# Nanobody mutations against a helix-hairpin-helix protein

The target is a helix-hairpin-helix DNA-binding motif class 1 domain-containing protein from an Acidobacteriota bacterium: MDNLSIARLFANIGDLLELKGENTFKIRAYRAAADIIGHASEPFAELNTEELLAIPGIGKAIAEKIREIAETGRLTFHQKLLGEFPTTILDLLHLQGVGPKTVALLYQGLGLGSIDELEIAATEGRLSSLPGLGPKKEQLILTAVARHRQGEGRPLRRTAT

The starting binder is a 117-residue nanobody: QVQLQESGGGLVQAGGSLRLSCKASGITVSNALMTWYRQAPGKERELVALIFTFGFTDTVDSVKGRFTISRDNVQNTVYLEMNNLKPEDTAVYYCNAIVARRGGSYWGQGTQVTVSS

This is the structural model for those sequences.
Amino acid sequence: MDNLSIARLFANIGDLLELKGENTFKIRAYRAAADIIGHASEPFAELNTEELLAIPGIGKAIAEKIREIAETGRLTFHQKLLGEFPTTILDLLHLQGVGPKTVALLYQGLGLGSIDELEIAATEGRLSSLPGLGPKKEQLILTAVARHRQGEGRPLRRTAT
Amino acid sequence: QVQLQESGGGLVQAGGSLRLSCKASGITVSNALMTWYRQAPGKERELVALIFTFGFTDTVDSVKGRFTISRDNVQNTVYLEMNNLKPEDTAVYYCNAIVARRGGSYWGQGTQVTVSS
């Protein structure tokens, strides 16, 4: 697994932990690790534990997880964390301007676990029923969905009408 | 049936403290998005604080540092701890629950908080 894939995995852990309301020091540790790995030129999957621990910002917990990823191609902690949510939850977390607290509000308040569900609900004006989510934020979410669909390419469903 | 019962309101002098309670039945508070709102006379109902199903909280800027939302899963109750109360905090305080499966929301009857100067 290359450095960008490892960095994305740790960034996703940080986002899922924030969605869960975890300790801020723990969240920051994963996000910092993602930044370090994502900007590094050395392949982190090839570093041993001693080499990893020598890197500022990489503690024992993060080094052990990097080693698990290098040896198995996956991380049990991440897989368990993802199992608490719909498989499409990361799509919501990746929308620009839509952070983990907003995703938590959408998921817990309206059961929205996908981009398609979010678009329908926002178009119908249903997001403004959620605490702290007004029409301005609803419009920003619609803009984020539209931007996401432009970068991803359109689903074939619309061409089959 | 889902029922929410607020209690703990009353008259208090400025600078004082109150703890509001919202006892739930028909739902489990850890499975709902639980929210405190308030409505002052002649004003719209406004958000005060919320607690997510996973336990993290958010509060509006006007009460940040003074009000704390929490819950007790054993008692199936949500709390609003209000400190350093000001006359502008005078309102009816409402508990709200949103359960995603239904997409609907449930409201308590409210409890009056009056802060005298």
């Amino acid at each position: 697994m290359d450095n960008l894939s490892i960095a994305r995995l740790f960034a996703n852990i940080g986002d899922l932990l924030e969605l869960k309301g975890e300790n801020t020091f723990k969240i920051r540790a994963y996000r910092a690790a993602a930044d370090i790995i994502g900007h590094a030129s050395e392949p982190f999957a090839e570093l041993n534990t001693e080499e990893l621990l020598a890197i500022p910002g990489i503690g024992k917990a993060i080094a052990e997880k990097i080693r698990e990823i290098a040896e198995t191609g996956r991380l049990t902690f991440h897989q368990k964390l993802l199992g608490e949510f719909p498989t499409t939850i990361l799509d919501l977390l990746h929308l620009q301007g839509v952070g983990p607290k907003t995703v938590a509000l959408l998921y817990q308040g309206l059961g929205l676990g996908s981009i398609d569900e979010l678009e329908i609900a926002a178009t119908e004006g249903r997001l403004s029923s959620l605490p702290g989510l007004g029409p301005k934020k609803e419009q920003l979410i619609l803009t984020a969905v539209a931007r996401h669909r432009q970068g991803e390419g359109r689903p074939l469903r619309r061409t089959a009408t | 049936q889902v029922q929410l019962q607020e209690s703990g309101g009353g008259l208090v002098q400025a600078g004082g403290s109150l703890r509001l309670s919202c006892k739930a039945s028909g739902i489990t508070v850890s499975n709902a998005l639980m929210t405190w709102y308030r409505q002052a006379p002649g004003k719209e109902r406004e958000l005060v604080a919320l607690i997510f199903t996973f336990g993290f909280t958010d509060t509006v800027d006007s009460v940040k540092g003074r009000f704390t939302i929490s819950r007790d899963n054993v008692q199936n109750t949500v709390y609003l701890e209000m400190n350093n109360l000001k006359p502008e905090d005078t309102a009816v305080y409402y508990c709200n629950a949103i359960v995603a499966r239904r997409g609907g929301s449930y409201w308590g009857q409210g409890t009056q908080v009056t802060v005298s100067s």

The site spans the target's Glu18 to Gly21, Phe85, the helix bearing Lys101 to Leu110, and the loop around Pro131. Nanobody numbering is sequential along the chain. All structures and effects here are computed predictions, with no binding measurements behind them.

## CDR1, CDR2 and neighboring CDR3 positions

The first design combines L33I in CDR1 with F54W in CDR2 and is predicted to be beneficial. Residue 33 shifts from the target's Pro131 to Leu105 and Gln108. The larger Trp54 keeps the target's Phe85 and trades Lys20 for Leu19, Tyr107 and Gln108, while the binder's Arg101 gains a hydrogen bond to Tyr107. Broader packing may help, though neither mutation is tested alone. Both enter the running best.

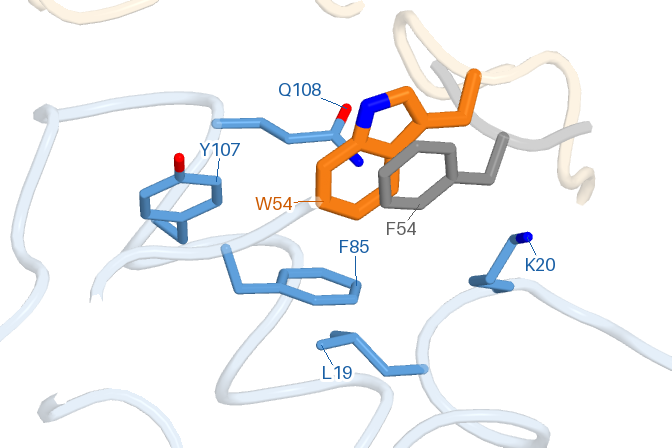
F54W beside target Leu19, Phe85, Tyr107 and Gln108, with the old side chain gray, the new one orange and target residues blue. Only one of the repeated predictions is pictured each time, with dashes for its possible hydrogen bonds; the text goes by what most predictions agree on, which may be fewer bonds.

With W54R and D58E in CDR2 plus G103I in CDR3, predicted affinity is far lower. The model cannot place the binder reliably. The mutations remove the indole against the target's Phe85, lengthen the acid paired with its Lys101, and add bulk where the binder's Gly103 makes a backbone hydrogen bond to Gly109. Any could be responsible.

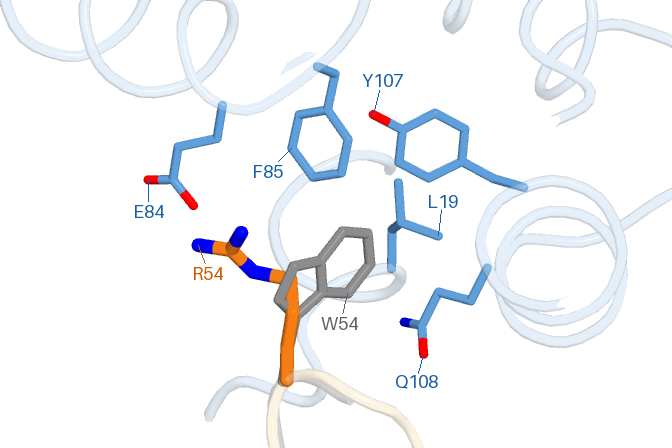
W54R laid onto the earlier pose, near target Leu19, Phe85 and Tyr107.

Pairing F56E in CDR2 with V99I in CDR3 is predicted to be strongly deleterious, and no dependable complex emerges. The binder's Phe56 lies against the target's Lys20, Gly21 and Lys101, whereas Val99 only grazes Gly109. Glutamate might seem suited to those lysines, but the target's Glu18 is also near and could repel it. V99I may contribute too.

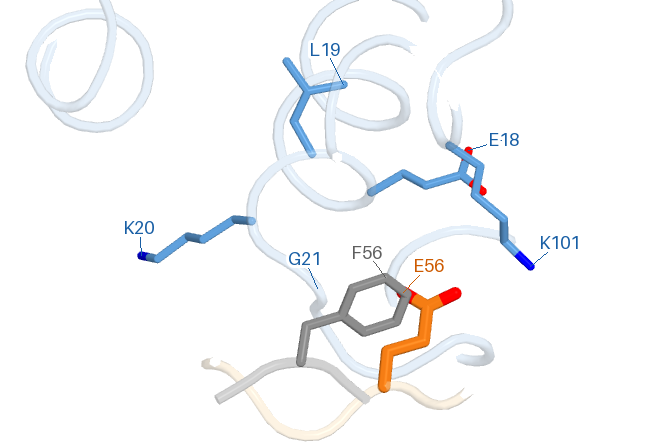
F56E with target Glu18, Lys20, Gly21 and Lys101.

A100V, alone in CDR3, gives much lower predicted affinity. The original alanine just brushes the target's Gln108 and Gly109, and the variant's placement is uncertain. Those light contacts don't explain the loss, though a branched side chain might disturb the loop.

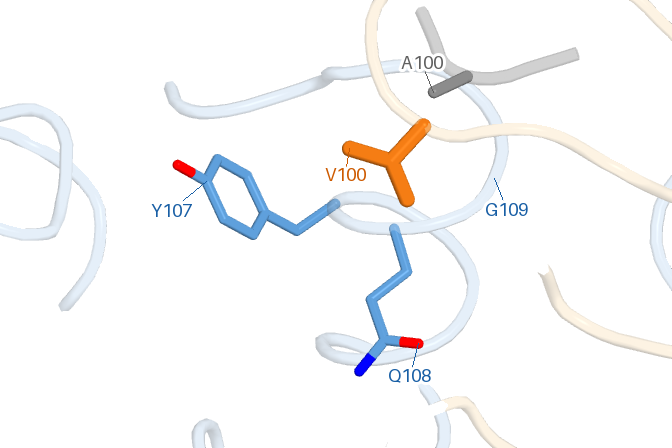
A100V near target Tyr107, Gln108 and Gly109.

The CDR2 mutation F52R is predicted to be highly deleterious. Phe52 rests on the target's Ala104, Leu105 and Gln108, while the arginine design finds no convincing binding mode. A positive charge probably suits this largely nonpolar helix face poorly, especially near the target's Lys101.

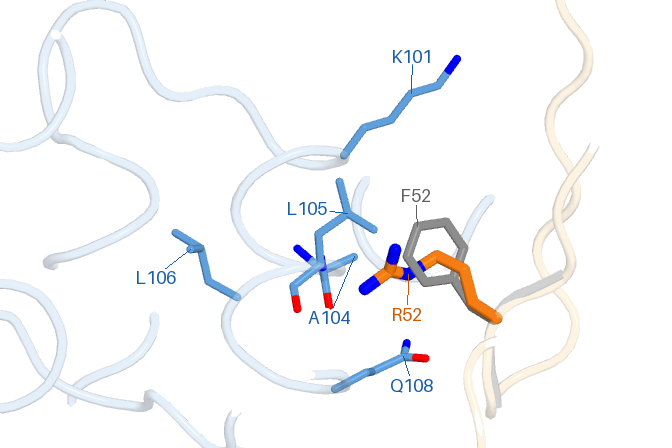
F52R laid onto the earlier pose, with target Lys101, Ala104, Leu105 and Gln108.

Predicted affinity is higher with F56N in CDR2. Asparagine keeps the ring's contact with the target's Gly21 but gives up Lys20 and Lys101, so the contacts alone don't explain the gain. A small, neutral polar group may fit this polar edge more comfortably. Asn56 joins the running best.

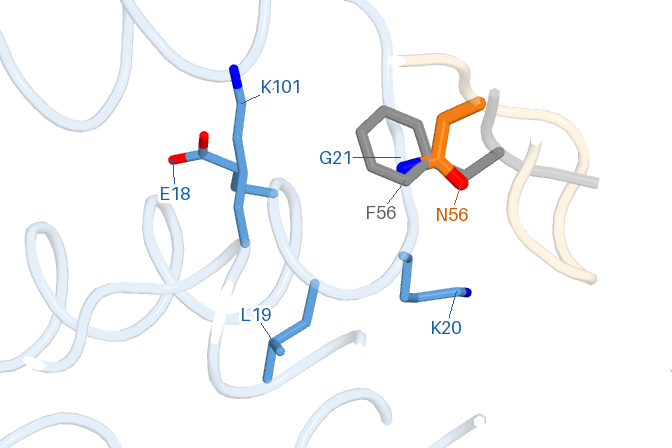
F56N beside target Lys20, Gly21 and Lys101.

F52L in CDR2 lowers predicted affinity. Leucine touches the same target residues as phenylalanine: Ala104, Leu105 and Gln108. Elsewhere the binder's Ile33 gains Gly109, but Trp54 loses Leu19 and Ile98 loses Gly109. In this background, the smaller side chain may seat the loops less well.

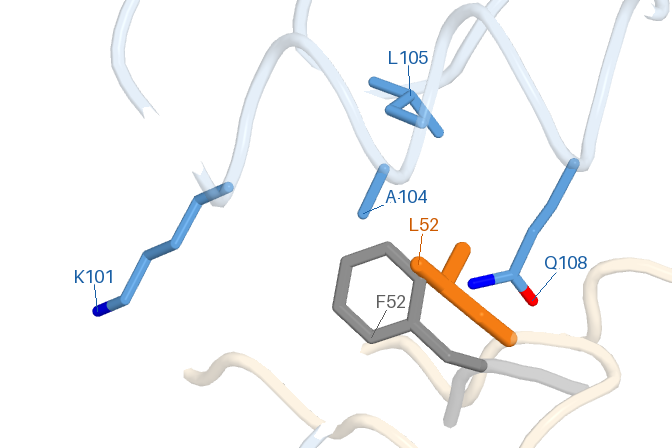
F52L against target Ala104, Leu105 and Gln108.

## CDR2 and CDR3, from the helix to the proline loop

Combining L50Q and F52L in CDR2 with I98F in CDR3 is predicted to be strongly beneficial. Residue 50 exchanges packing on the target's Pro131 for a hydrogen bond to its backbone, and Leu52 keeps the helix contacts. Phe98 retains the target's Gly109, Leu130 and Pro131 and extends to Leu110 and Ser129.

The binder's Trp54 gains a backbone hydrogen bond to Gln108, and Asn56 bonds to the backbone of Glu18. Lost are the binder-to-target contacts of Ile33 with Gln108, Trp54 with Leu19, and Arg101's hydrogen bond to Tyr107. Since F52L alone is unfavorable, the gain presumably involves one or both of the other mutations. All three pass into the running best.

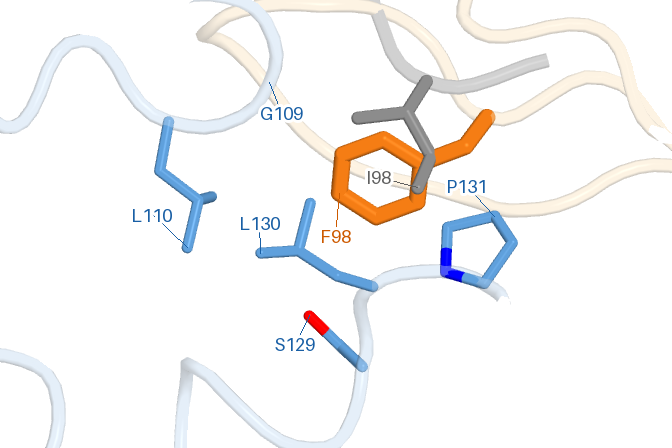
I98F among target Gly109, Leu110, Ser129, Leu130 and Pro131.

F98R in CDR3 sharply lowers predicted affinity and leaves the docking unresolved. The ring it replaces covers the target's Leu110, Leu130 and Pro131, a greasy patch where burying a charge is probably costly.

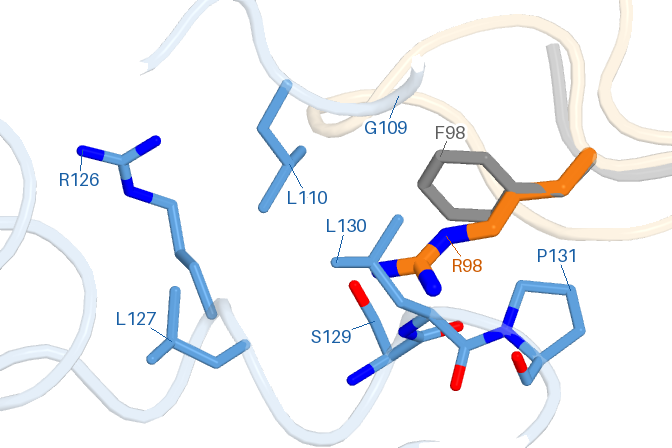
F98R laid onto the earlier pose, near target Leu110, Arg126, Leu130 and Pro131.

A design carrying L52F and W54R in CDR2 and R101Y in CDR3 has far lower predicted affinity, with no trustworthy pose. It restores a ring on the target helix, removes the tryptophan against the target's Phe85 and Tyr107, and replaces an arginine that packs on Gly111 and bonds backbone to backbone with Gly109. Both designs containing W54R fare badly, which is suggestive, but neither isolates it.

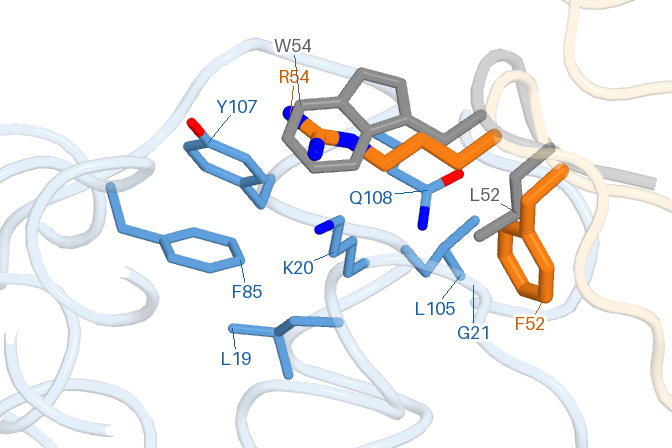
W54R and L52F with target Phe85, Leu105, Tyr107 and Gln108.

L52M and T53A in CDR2, together with F98I in CDR3, are predicted to be very deleterious. Met52 preserves the helix contacts. Ala53 keeps its backbone hydrogen bond to the target's Gln108 but lacks threonine's side-chain bond, and Ile98 reaches only Gly109 and Pro131. The binder's Gln50 and Asn56 also lose their bonds to the backbones of Pro131 and Glu18, suggesting a general loosening.

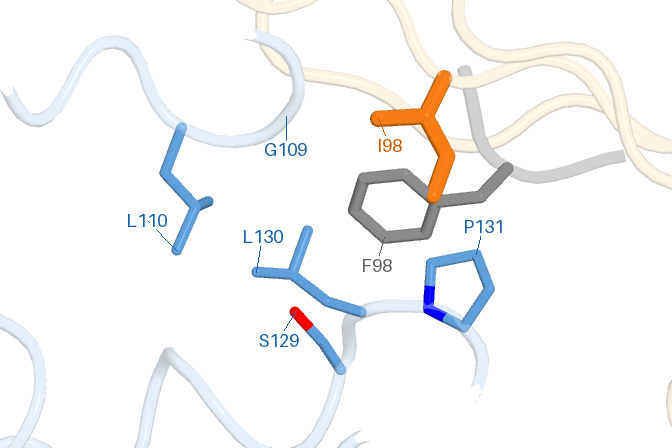
F98I beside target Gly109, Leu110, Leu130 and Pro131.

On its own, F98V in CDR3 is predicted to be deleterious. Of the target residues under the ring, valine retains only Pro131, which the binder's framework Leu47 now also touches. Being hydrophobic is apparently not enough here, and reach matters too.

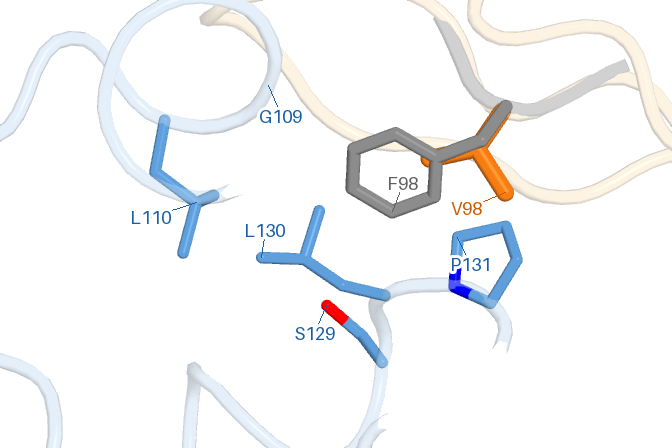
F98V with target Gly109, Leu110, Ser129, Leu130 and Pro131.

## The polar contacts and CDR1

Predicted affinity drops steeply with N56Y in CDR2 and R101T in CDR3, and the model settles on no reliable arrangement. In the running best, Asn56 hydrogen-bonds to the target's Gln108 and the backbones of Glu18 and Leu19, a network tyrosine could hardly reproduce. Threonine may also weaken the binder Arg101's packing on Gly111, so the cause stays ambiguous.

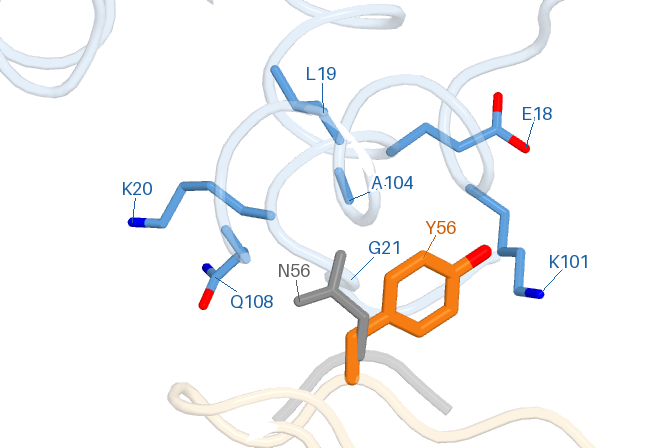
N56Y near target Glu18, Leu19, Gly21 and Gln108.

I33P in CDR1, D58H in CDR2 and R101K in CDR3 together are predicted to be severely deleterious. The complex becomes uncertain. Proline constrains the backbone where Ile33 meets the target's Leu105, Gly109 and Pro131, and histidine removes the acid paired with the target's Lys101. Lysine keeps arginine's charge but changes its shape beside Gly111. These effects cannot be separated.

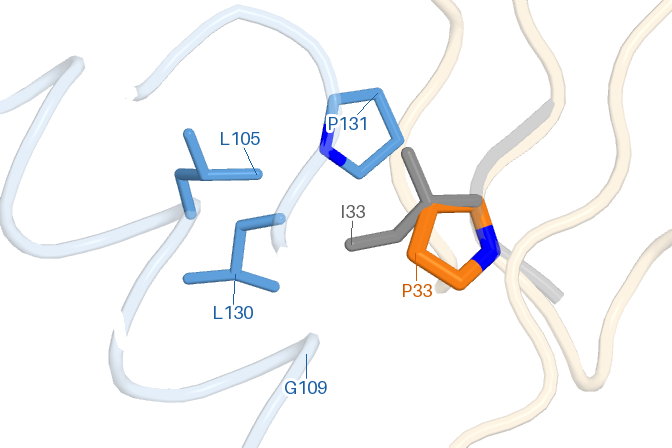
I33P laid onto the earlier pose, with target Leu105, Gly109 and Pro131.

For I33Y alone in CDR1, predicted affinity is much lower, again without a credible placement. Isoleucine sits between the target's Leu105, Gly109 and Pro131, where a bulky phenol probably lacks room.

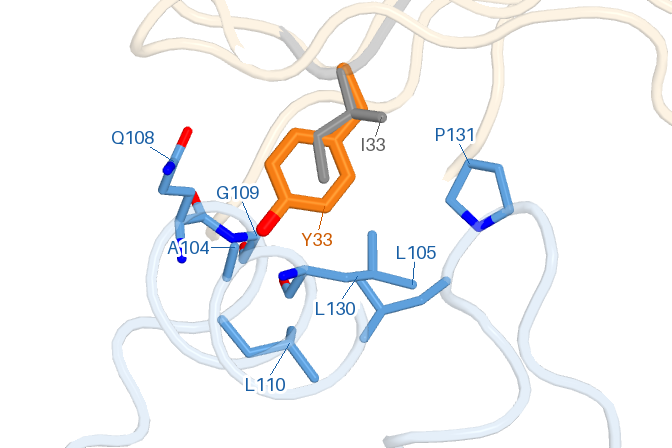
I33Y laid onto the earlier pose, among target Leu105, Gly109 and Pro131.

## What the target wants from a binder

The best design overall carries L33I, L50Q, F52L, F54W, F56N and I98F. It has a confidently modelled interface and far higher predicted affinity than the start.

Its sequence is: QVQLQESGGGLVQAGGSLRLSCKASGITVSNAIMTWYRQAPGKERELVAQILTWGNTDTVDSVKGRFTISRDNVQNTVYLEMNNLKPEDTAVYYCNAFVARRGGSYWGQGTQVTVSS

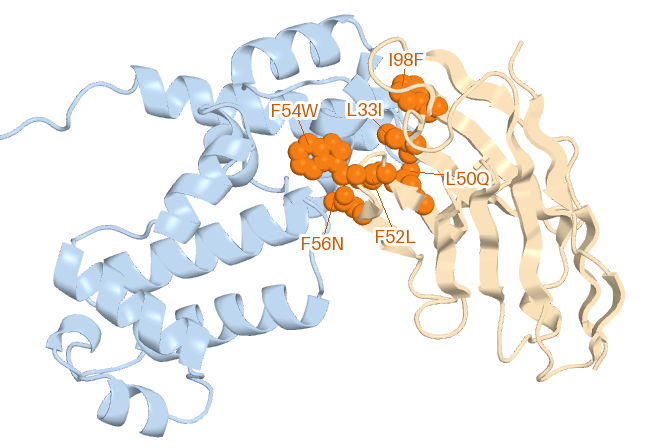
The final complex, with the target pale blue, the binder pale orange and side chains that differ from the start as orange spheres.

The predictions favor a nonpolar center: a compact aliphatic residue at binder position 33, a hydrophobic one at 52 on the target's Ala104 and Leu105, and phenylalanine at 98 across Leu110, Leu130 and Pro131. Trp54 covers the target's Phe85 and Tyr107, although its individual contribution is untested.

Around that center, they favor a small neutral amide at binder position 56. The best model also has Gln50 bonding to the target's Pro131 backbone, Thr53 to Gln108, Asp58 pairing with Lys101, and Arg101's backbone bonding to Gly109, though no mutation isolates these.

The predictions argue against arginine at binder positions 52 and 98, and possibly 54. They also disfavor tyrosine at 33, valine at 100, and shrinking Phe98 to valine.